Antibody Fv designs against a YolD-like protein

The starting design was an antibody Fv that sat on a largely helical patch of a YolD-like family protein from Alkalicoccobacillus, holding it mainly through the heavy-chain loops. Nothing was measured: every structure and binding outcome here is a computed prediction.

Target sequence: MSDYLRRENLLWEGSRMMLPEHKQAIRAQNEYEKRVNPPLLDEQELEELGIVAMESLSYSLPIHVEYWEDGYYKKLIAVVERVNEQSKQVSFREGPESIVTVEIQKLKSIERI

Starting design: VH: QVQLQESGPGLVKPSETLSLTCTVSGFSVNLLAWHWVRQAPGKGLEWLGVIVGNVKTKYNTPFTSRLTISVDTSKNQFSLKLSSVTAADTAVYYCARVYNYSFDHWGQGTLVTVSS VL: EIVLTQSPDFQSVTPKEKVTITCRASQSYGPNLHWYQQKPDQSPKLLIKHAWTLQSGIPSRFSGSGSGTDFTLTINSLEAEDAATYYCQQQLNLLSTFGQGTKLEIK

Predicted structure:
Amino acid sequence: MSDYLRRENLLWEGSRMMLPEHKQAIRAQNEYEKRVNPPLLDEQELEELGIVAMESLSYSLPIHVEYWEDGYYKKLIAVVERVNEQSKQVSFREGPESIVTVEIQKLKSIERI
Amino acid sequence: QVQLQESGPGLVKPSETLSLTCTVSGFSVNLLAWHWVRQAPGKGLEWLGVIVGNVKTKYNTPFTSRLTISVDTSKNQFSLKLSSVTAADTAVYYCARVYNYSFDHWGQGTLVTVSS
Amino acid sequence: EIVLTQSPDFQSVTPKEKVTITCRASQSYGPNLHWYQQKPDQSPKLLIKHAWTLQSGIPSRFSGSGSGTDFTLTINSLEAEDAATYYCQQQLNLLSTFGQGTKLEIK
Repeated sequence: MSDYLRRENLLWEGSRMMLPEHKQAIRAQNEYEKRVNPPLLDEQELEELGIVAMESLSYSLPIHVEYWEDGYYKKLIAVVERVNEQSKQVSFREGPESIVTVEIQKLKSIERI
Repeated sequence: QVQLQESGPGLVKPSETLSLTCTVSGFSVNLLAWHWVRQAPGKGLEWLGVIVGNVKTKYNTPFTSRLTISVDTSKNQFSLKLSSVTAADTAVYYCARVYNYSFDHWGQGTLVTVSS
Repeated sequence: EIVLTQSPDFQSVTPKEKVTITCRASQSYGPNLHWYQQKPDQSPKLLIKHAWTLQSGIPSRFSGSGSGTDFTLTINSLEAEDAATYYCQQQLNLLSTFGQGTKLEIK
């Protein structure tokens, strides 16, 4: 099969560009190593997160939010706009047209400003 | 269609504990902040306290030693307990919800009389 | 903390007249002041939120104004159904405070 032979030739060709391909492999490994796992909050941490979220929802209080997305933590300053209990999502409003929706299981912290 | 309804005994003896329950319909008690407000006959509104996130409470200063507010998530209810009552605690008790700093929904109120 | 003082405590008013009720806060806390109407034997009803925003379903004869420590509820062209007690309320963090109330009666 020509595809099989072509693929094995590509394996042999991998060494031809040792320096550039080696640098690419090192960079890819470094970026992979920077990725972190999703948060695992205990019951008390989830309770405090919920309290601060409900304060923001009820009183429009600005909060610091840290959440996990695709291997990295992100931060934002927002007000809780909506909580969807069925989908387990929280929507954070950063501005008039900026809403970020985060699954509860991806939330690391919600802190009062 | 958010509705709040107070329930509990209308008569409580002095020195005993006043206990009321607010049943919430059409909205989850787990969300927002839930308050108790009372009104003695012929008097103004008096804020008693709030519960947020099912556990965090804050009480009006005169009531900090006597007042407990709690949530029962399985019944979608929150409750008031006021210990060591006297005739001065005779009032109509309201449950209410805060959204965006204001009380947007109120229960119909229930009169509790403290008398022998 | 915050004390809300309403004025007057009581007013007897004639239909179709303009009525003004004031609320003074002991401290300045932005426009986070709200107005409620309570008719006899009824629960309070939200009229105006954030000093001047009319709640949905409330007649346009009601309006609010003010900032800082001085706030006003105005009823233009009073109707008989407006006979009620009016309360201002302010929210500071989790704490809530009501004014002592202003009772309006129809002459």

Residues are numbered sequentially along each chain, not by an antibody scheme. CDR-H1 reached from target E85 across M54 to S58, CDR-H2 lay along target E47, I51, M54 and E55, and CDR-H3 hydrogen-bonded to target S58, Y59 and S60. Target Y59 was surrounded by heavy-chain A33, H35, V98 and Y101 and light-chain Q91 and L94.

The first design changed heavy-chain N30, which hydrogen-bonded to target E85, and L32, which rested against target L57 and S58. This pair, N30D/L32G, was predicted to worsen binding greatly relative to the start. No reliable pose emerged. Aspartate may have repelled the glutamate while glycine gave up hydrophobic contact, but the effects could not be separated.

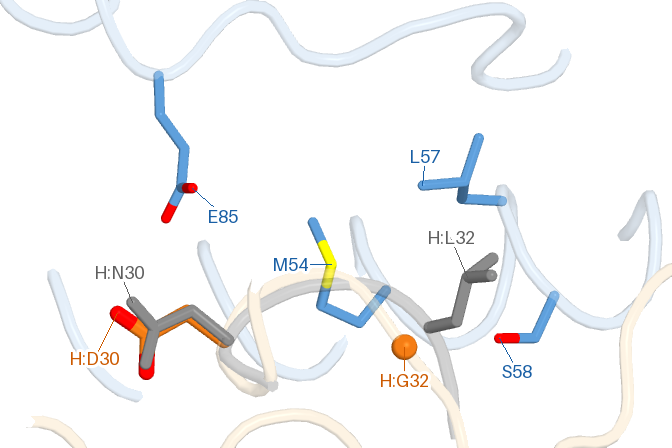
Heavy-chain N30D/L32G near target M54, L57, S58 and E85, with old side chains gray, new ones orange and target residues blue. Here and below, any dashes link polar atoms that lie close in one sampled model; the text follows the consensus of the predictions, so the two can differ.

Heavy-chain L31V/A33T altered a leucine touching target M54, V83 and E85, and an alanine that met target Y59 and hydrogen-bonded through its backbone to S58. The predicted outcome, against the starting design, was a large loss. The binder could not be placed with confidence. Both replacements branch close to the backbone and may have fitted this loop poorly.

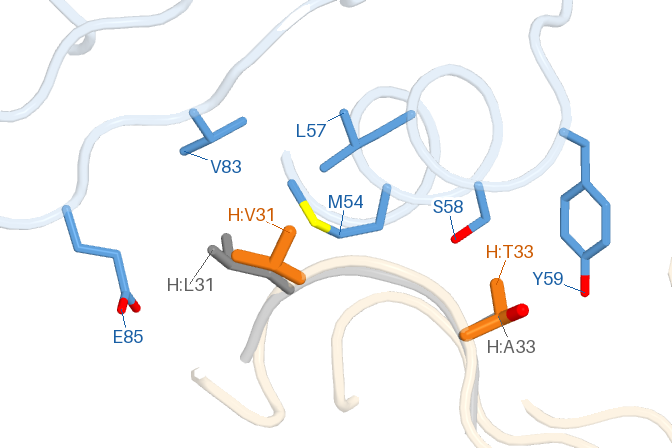
Heavy-chain L31V/A33T with target M54, S58, Y59, V83 and E85.

Heavy-chain N30F replaced the asparagine bonded to target E85, this time on its own. Following this mutation, the Fv was predicted to bind far more weakly. Its position became uncertain, plausibly because phenylalanine adds bulk and cannot donate a hydrogen bond to the carboxylate.

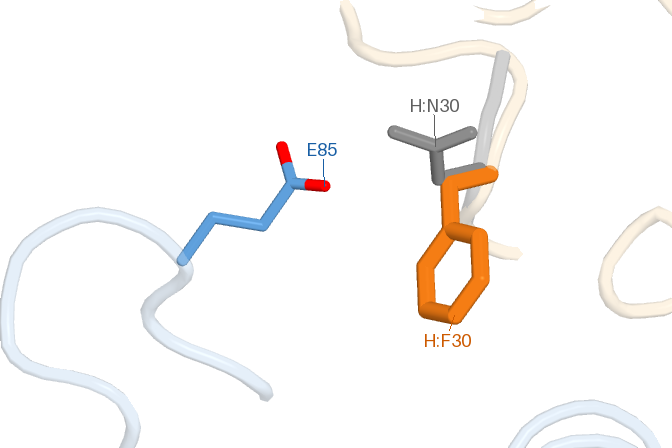
Heavy-chain N30F beside target E85.

Light-chain Q91G removed a CDR-L3 side chain that lay against target Y59. The Fv bearing it was modelled to engage the target more tightly than the start did, and became the best design so far. The glycine made no lasting target contact, so the contacts did not explain the gain, though relief of crowding near the tyrosine is possible.

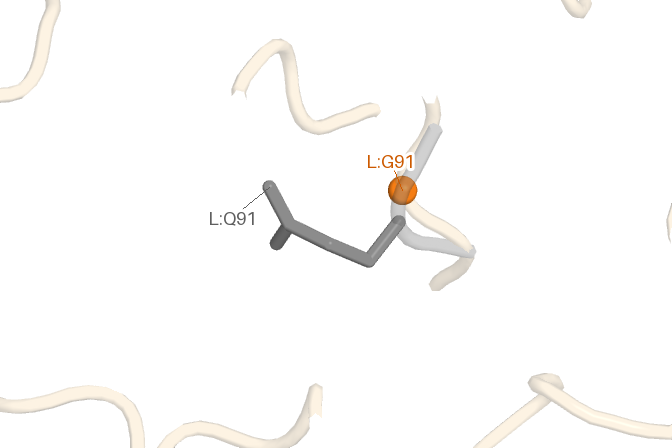
Light-chain Q91G, with no target residue near enough to be drawn.

On that background, heavy-chain K56G removed a lysine that leaned on target I51 and formed a salt bridge with E55. Computed binding came out much weaker than for the best design so far, with no dependable pose. The salt bridge and packing probably outweighed any repulsion from nearby target R112, although glycine may also have loosened CDR-H2.

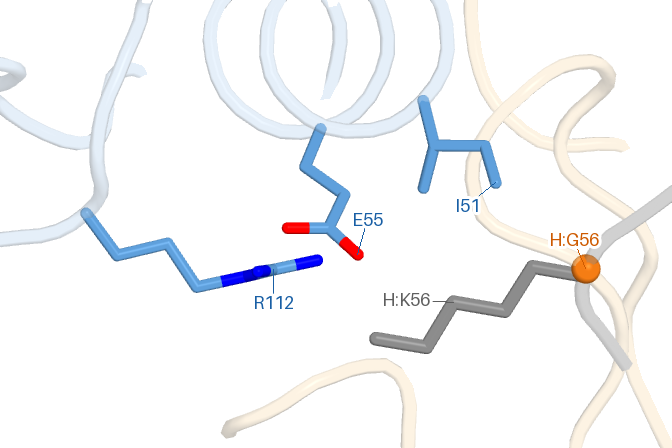
Heavy-chain K56G with target I51, E55 and R112.

The next design combined heavy-chain Y101G with light-chain Y29V/P31K. Heavy-chain Y101 had shared a backbone hydrogen bond with target S58, and both touched target Y59 and bonded to its backbone; neither CDR-L1 residue contacted the target consistently. The combination greatly improved predicted binding and was carried forward with light-chain Q91G. Heavy-chain G101 kept only the backbone bond to target S58, and the new light-chain residues still made no steady contact. Losing the ring may have let CDR-H3 settle more comfortably, but no single mutation could be credited.

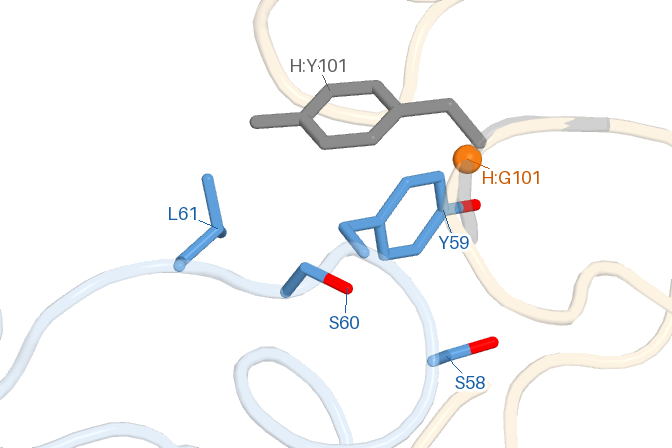
Heavy-chain Y101G alongside target S58, Y59, S60 and L61.

Heavy-chain K56F/V98L/Y99T followed. The lysine had engaged target I51 and E55, the valine touched target Y59 and bonded through its backbone to S58, and the tyrosine only grazed target L57, S58 and E81. Together these mutations were expected to worsen binding sharply. No trustworthy pose was found. Loss of the salt bridge would fit the earlier glycine result, though either CDR-H3 change could have contributed.

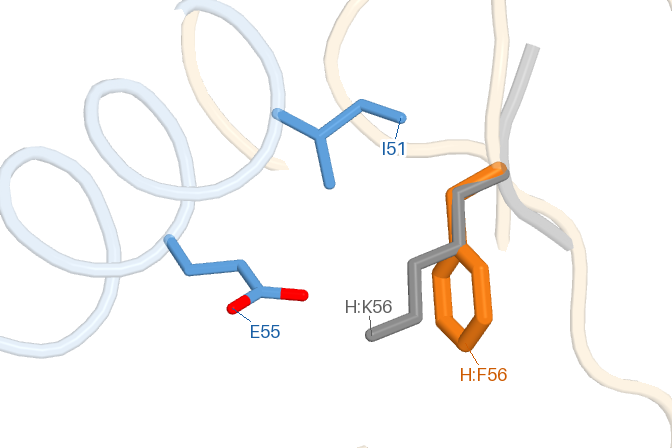
Heavy-chain K56F near target I51 and E55.

Heavy-chain L31Y put an aromatic ring where leucine nestled against target M54, V83 and E85. Compared with the best design so far, the predicted result was a loss. Tyrosine kept those contacts and added a hydrogen bond to target E85, but heavy-chain S28 lost its own bond to that residue. The larger side chain apparently gained its interaction at a neighbour's expense.

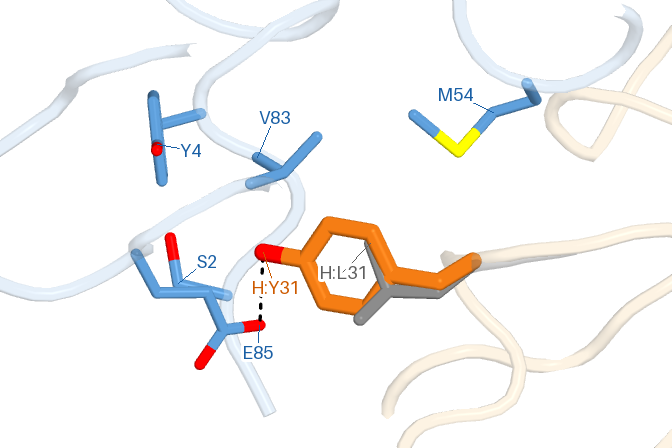
Heavy-chain L31Y among target S2, Y4, M54, V83 and E85.

Heavy-chain L31R/V55Y changed the same leucine and a CDR-H2 valine lying on target E47 and I51. After these mutations, the Fv was expected to bind much more weakly. Its placement was unresolved. Arginine might have paired with target E85, but its charge may have suited target M54 and V83 poorly, and the tyrosine may have been too bulky for the helix surface.

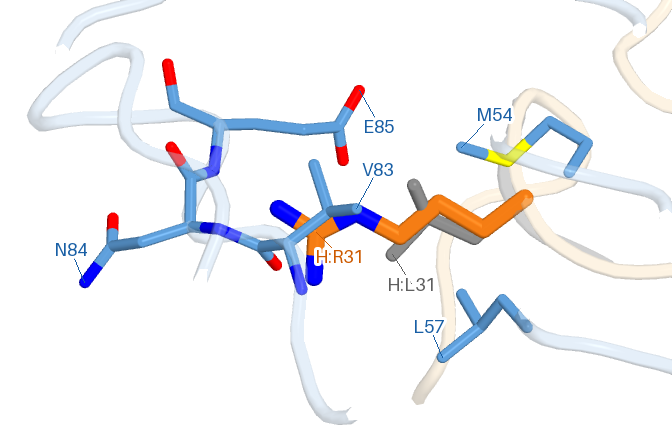
Heavy-chain L31R with target M54, L57, V83, N84 and E85.

Heavy-chain N30T/V98N exchanged the asparagine bonded to target E85 and the valine contacting target S58 and Y59. This Fv was modelled to engage the target far less tightly than the best design so far, and had no convincing pose. Threonine may have been too short to reach the glutamate, and asparagine too polar to replace valine against the aromatic ring.

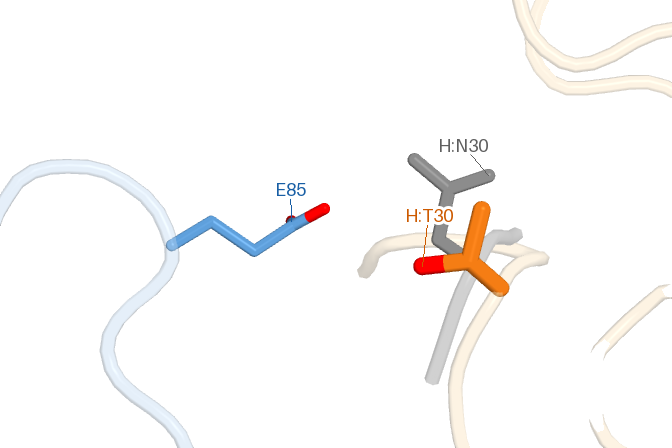
Heavy-chain N30T next to target E85.

Heavy-chain V55L lengthened the valine on target E47 and I51, while light-chain W52S removed a CDR-L2 tryptophan with no persistent target contact. With both, predicted binding came out stronger than for the best design so far, and both were kept. Leucine touched target E47 but no longer I51, and serine made no regular contact. The contacts offered no clear explanation, and either mutation could have been responsible.

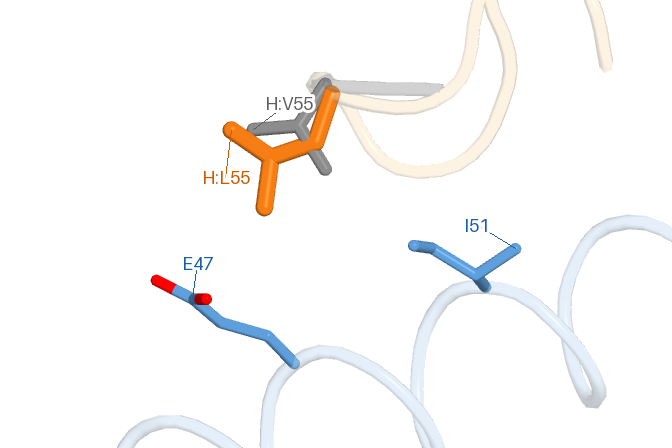
Heavy-chain V55L with target E47 and I51.

Heavy-chain L31E/G101N came with light-chain L94H. Heavy-chain L31 had touched target M54, V83 and E85, the glycine bonded to the backbone of target S58, and light-chain L94 lay against target E55 and Y59. The set severely weakened predicted binding and left the pose in doubt. A glutamate beside target E85 was a likely liability, as were renewed bulk in CDR-H3 and a more polar neighbour for target Y59.

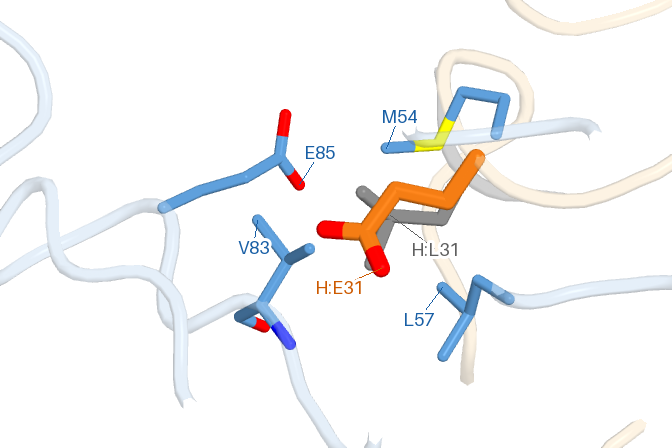
Heavy-chain L31E near target M54, L57, V83 and E85.

Heavy-chain G53Y added a large side chain where CDR-H2 only brushed target I51 and M54. This mutation was predicted to worsen binding substantially. The tyrosine found no stable contact, the pose shifted, and heavy-chain N30 and V52 lost their respective contacts with target E85 and E55. There was probably no room for a ring in the earlier arrangement.

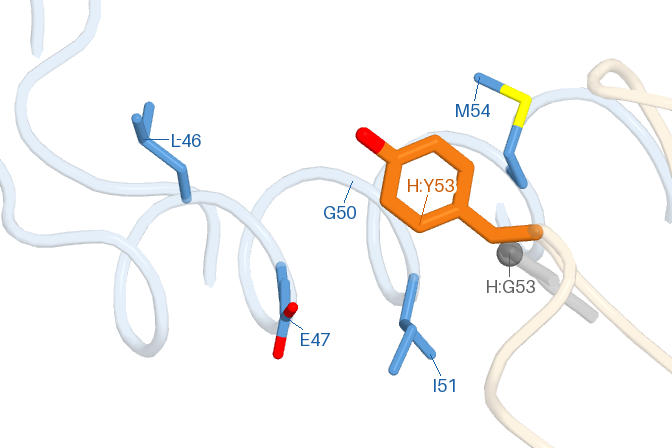
Heavy-chain G53Y with target L46, E47, G50, I51 and M54.

Heavy-chain V98H/G101Y replaced the valine against target Y59 and restored the original CDR-H3 tyrosine; both outgoing residues had backbone bonds to target S58. The computed outcome, set against the best design so far, was a heavy loss. The pose was too uncertain to interpret, but the larger side chains may have crowded target Y59.

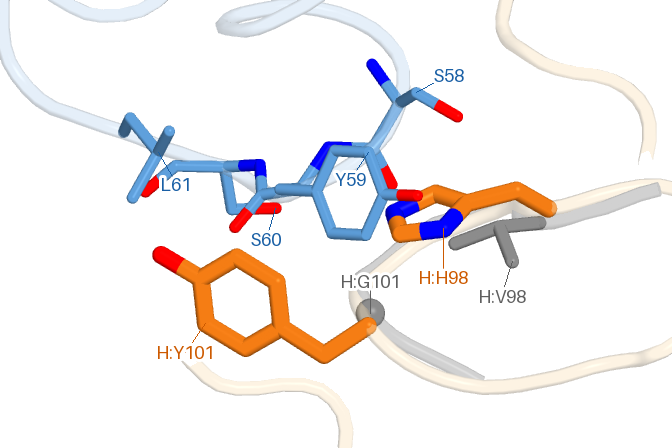
Heavy-chain V98H/G101Y beside target S58, Y59, S60 and L61.

Heavy-chain V52F enlarged a CDR-H2 valine seated on target M54 and E55. Following this change alone, the Fv was predicted to bind far more weakly. It had no well-defined pose, suggesting that a space suited to valine could not take a phenyl ring.

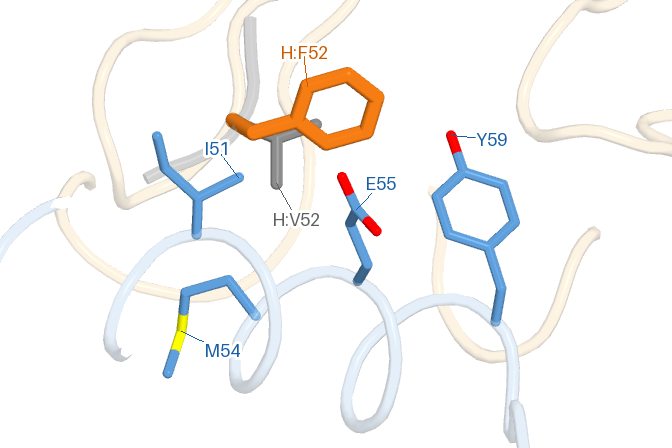
Heavy-chain V52F with target I51, M54, E55 and Y59.

Heavy-chain L32I/G101Y was paired with light-chain L94V. The heavy-chain leucine had touched target L57 and S58, the glycine bonded to target S58, and the light-chain leucine met target E55 and Y59. This Fv was modelled to engage the target much less tightly than the best design so far. Those contacts survived, and heavy-chain Y101 and Y99 now pressed on target S60 and L57 respectively. However, the pose moved: heavy-chain V52 and L55 came off target E55 and E47, and heavy-chain K56 lost its salt bridge. The added CDR-H3 contact seemed to come at the cost of CDR-H2.

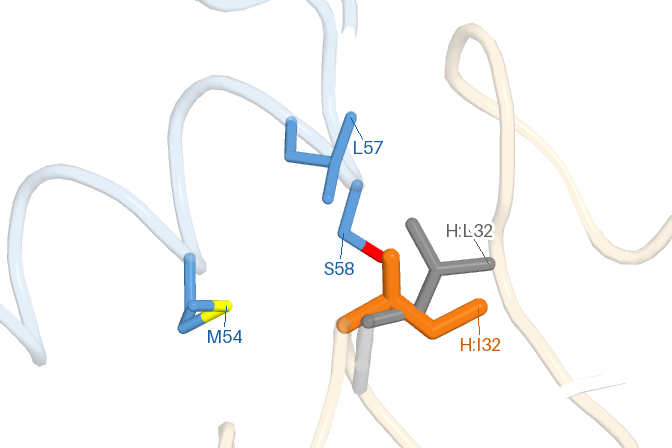
Heavy-chain L32I near target M54, L57 and S58.

The best design overall carried heavy-chain V55L/Y101G and light-chain Y29V/P31K/W52S/Q91G. It was predicted to bind far better than the start, with a confidently modelled interface.

Final design: VH: QVQLQESGPGLVKPSETLSLTCTVSGFSVNLLAWHWVRQAPGKGLEWLGVIVGNLKTKYNTPFTSRLTISVDTSKNQFSLKLSSVTAADTAVYYCARVYNGSFDHWGQGTLVTVSS VL: EIVLTQSPDFQSVTPKEKVTITCRASQSVGKNLHWYQQKPDQSPKLLIKHASTLQSGIPSRFSGSGSGTDFTLTINSLEAEDAATYYCQQGLNLLSTFGQGTKLEIK

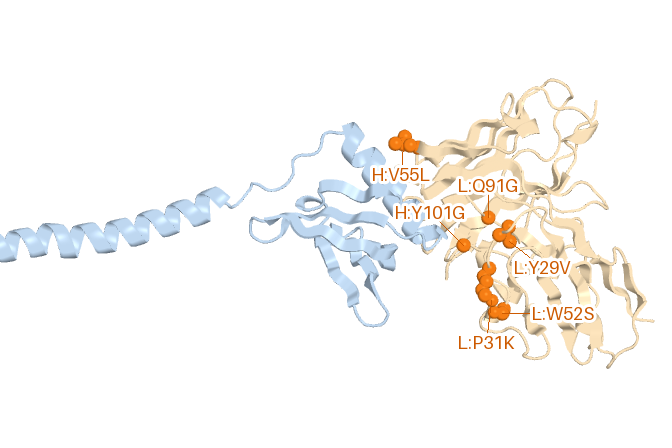
The whole final complex, with the target pale blue, the binder pale orange and side chains that differ from the start as orange spheres.

Against this target, the predictions favor small hydrogen-bond donors at heavy-chain S28 and N30 for target E85, with leucines at heavy-chain 31 and 32 covering target M54, V83 and L57. Along the helix they favor a compact heavy-chain V52, glycine at 53, an aliphatic residue at 55, and K56 paired with target E55. Target Y59 appears best served by modest nonpolar side chains at heavy-chain A33 and V98 and light-chain L94, plus a hydrogen bond from heavy-chain H35, while the heavy-chain backbone at 33, 98, 100 and 101 holds target S58. Several of these preferences rest only on combined mutations or modelled contacts.

The predictions also favor glycine at light-chain 91 and, though it was never changed alone, at heavy-chain 101. They argue against aromatic rings at heavy-chain 30, 31, 52 and 53, against removing the heavy-chain K56 salt bridge and, less directly, against acidic residues near target E85 or added contacts that pull CDR-H2 off the helix.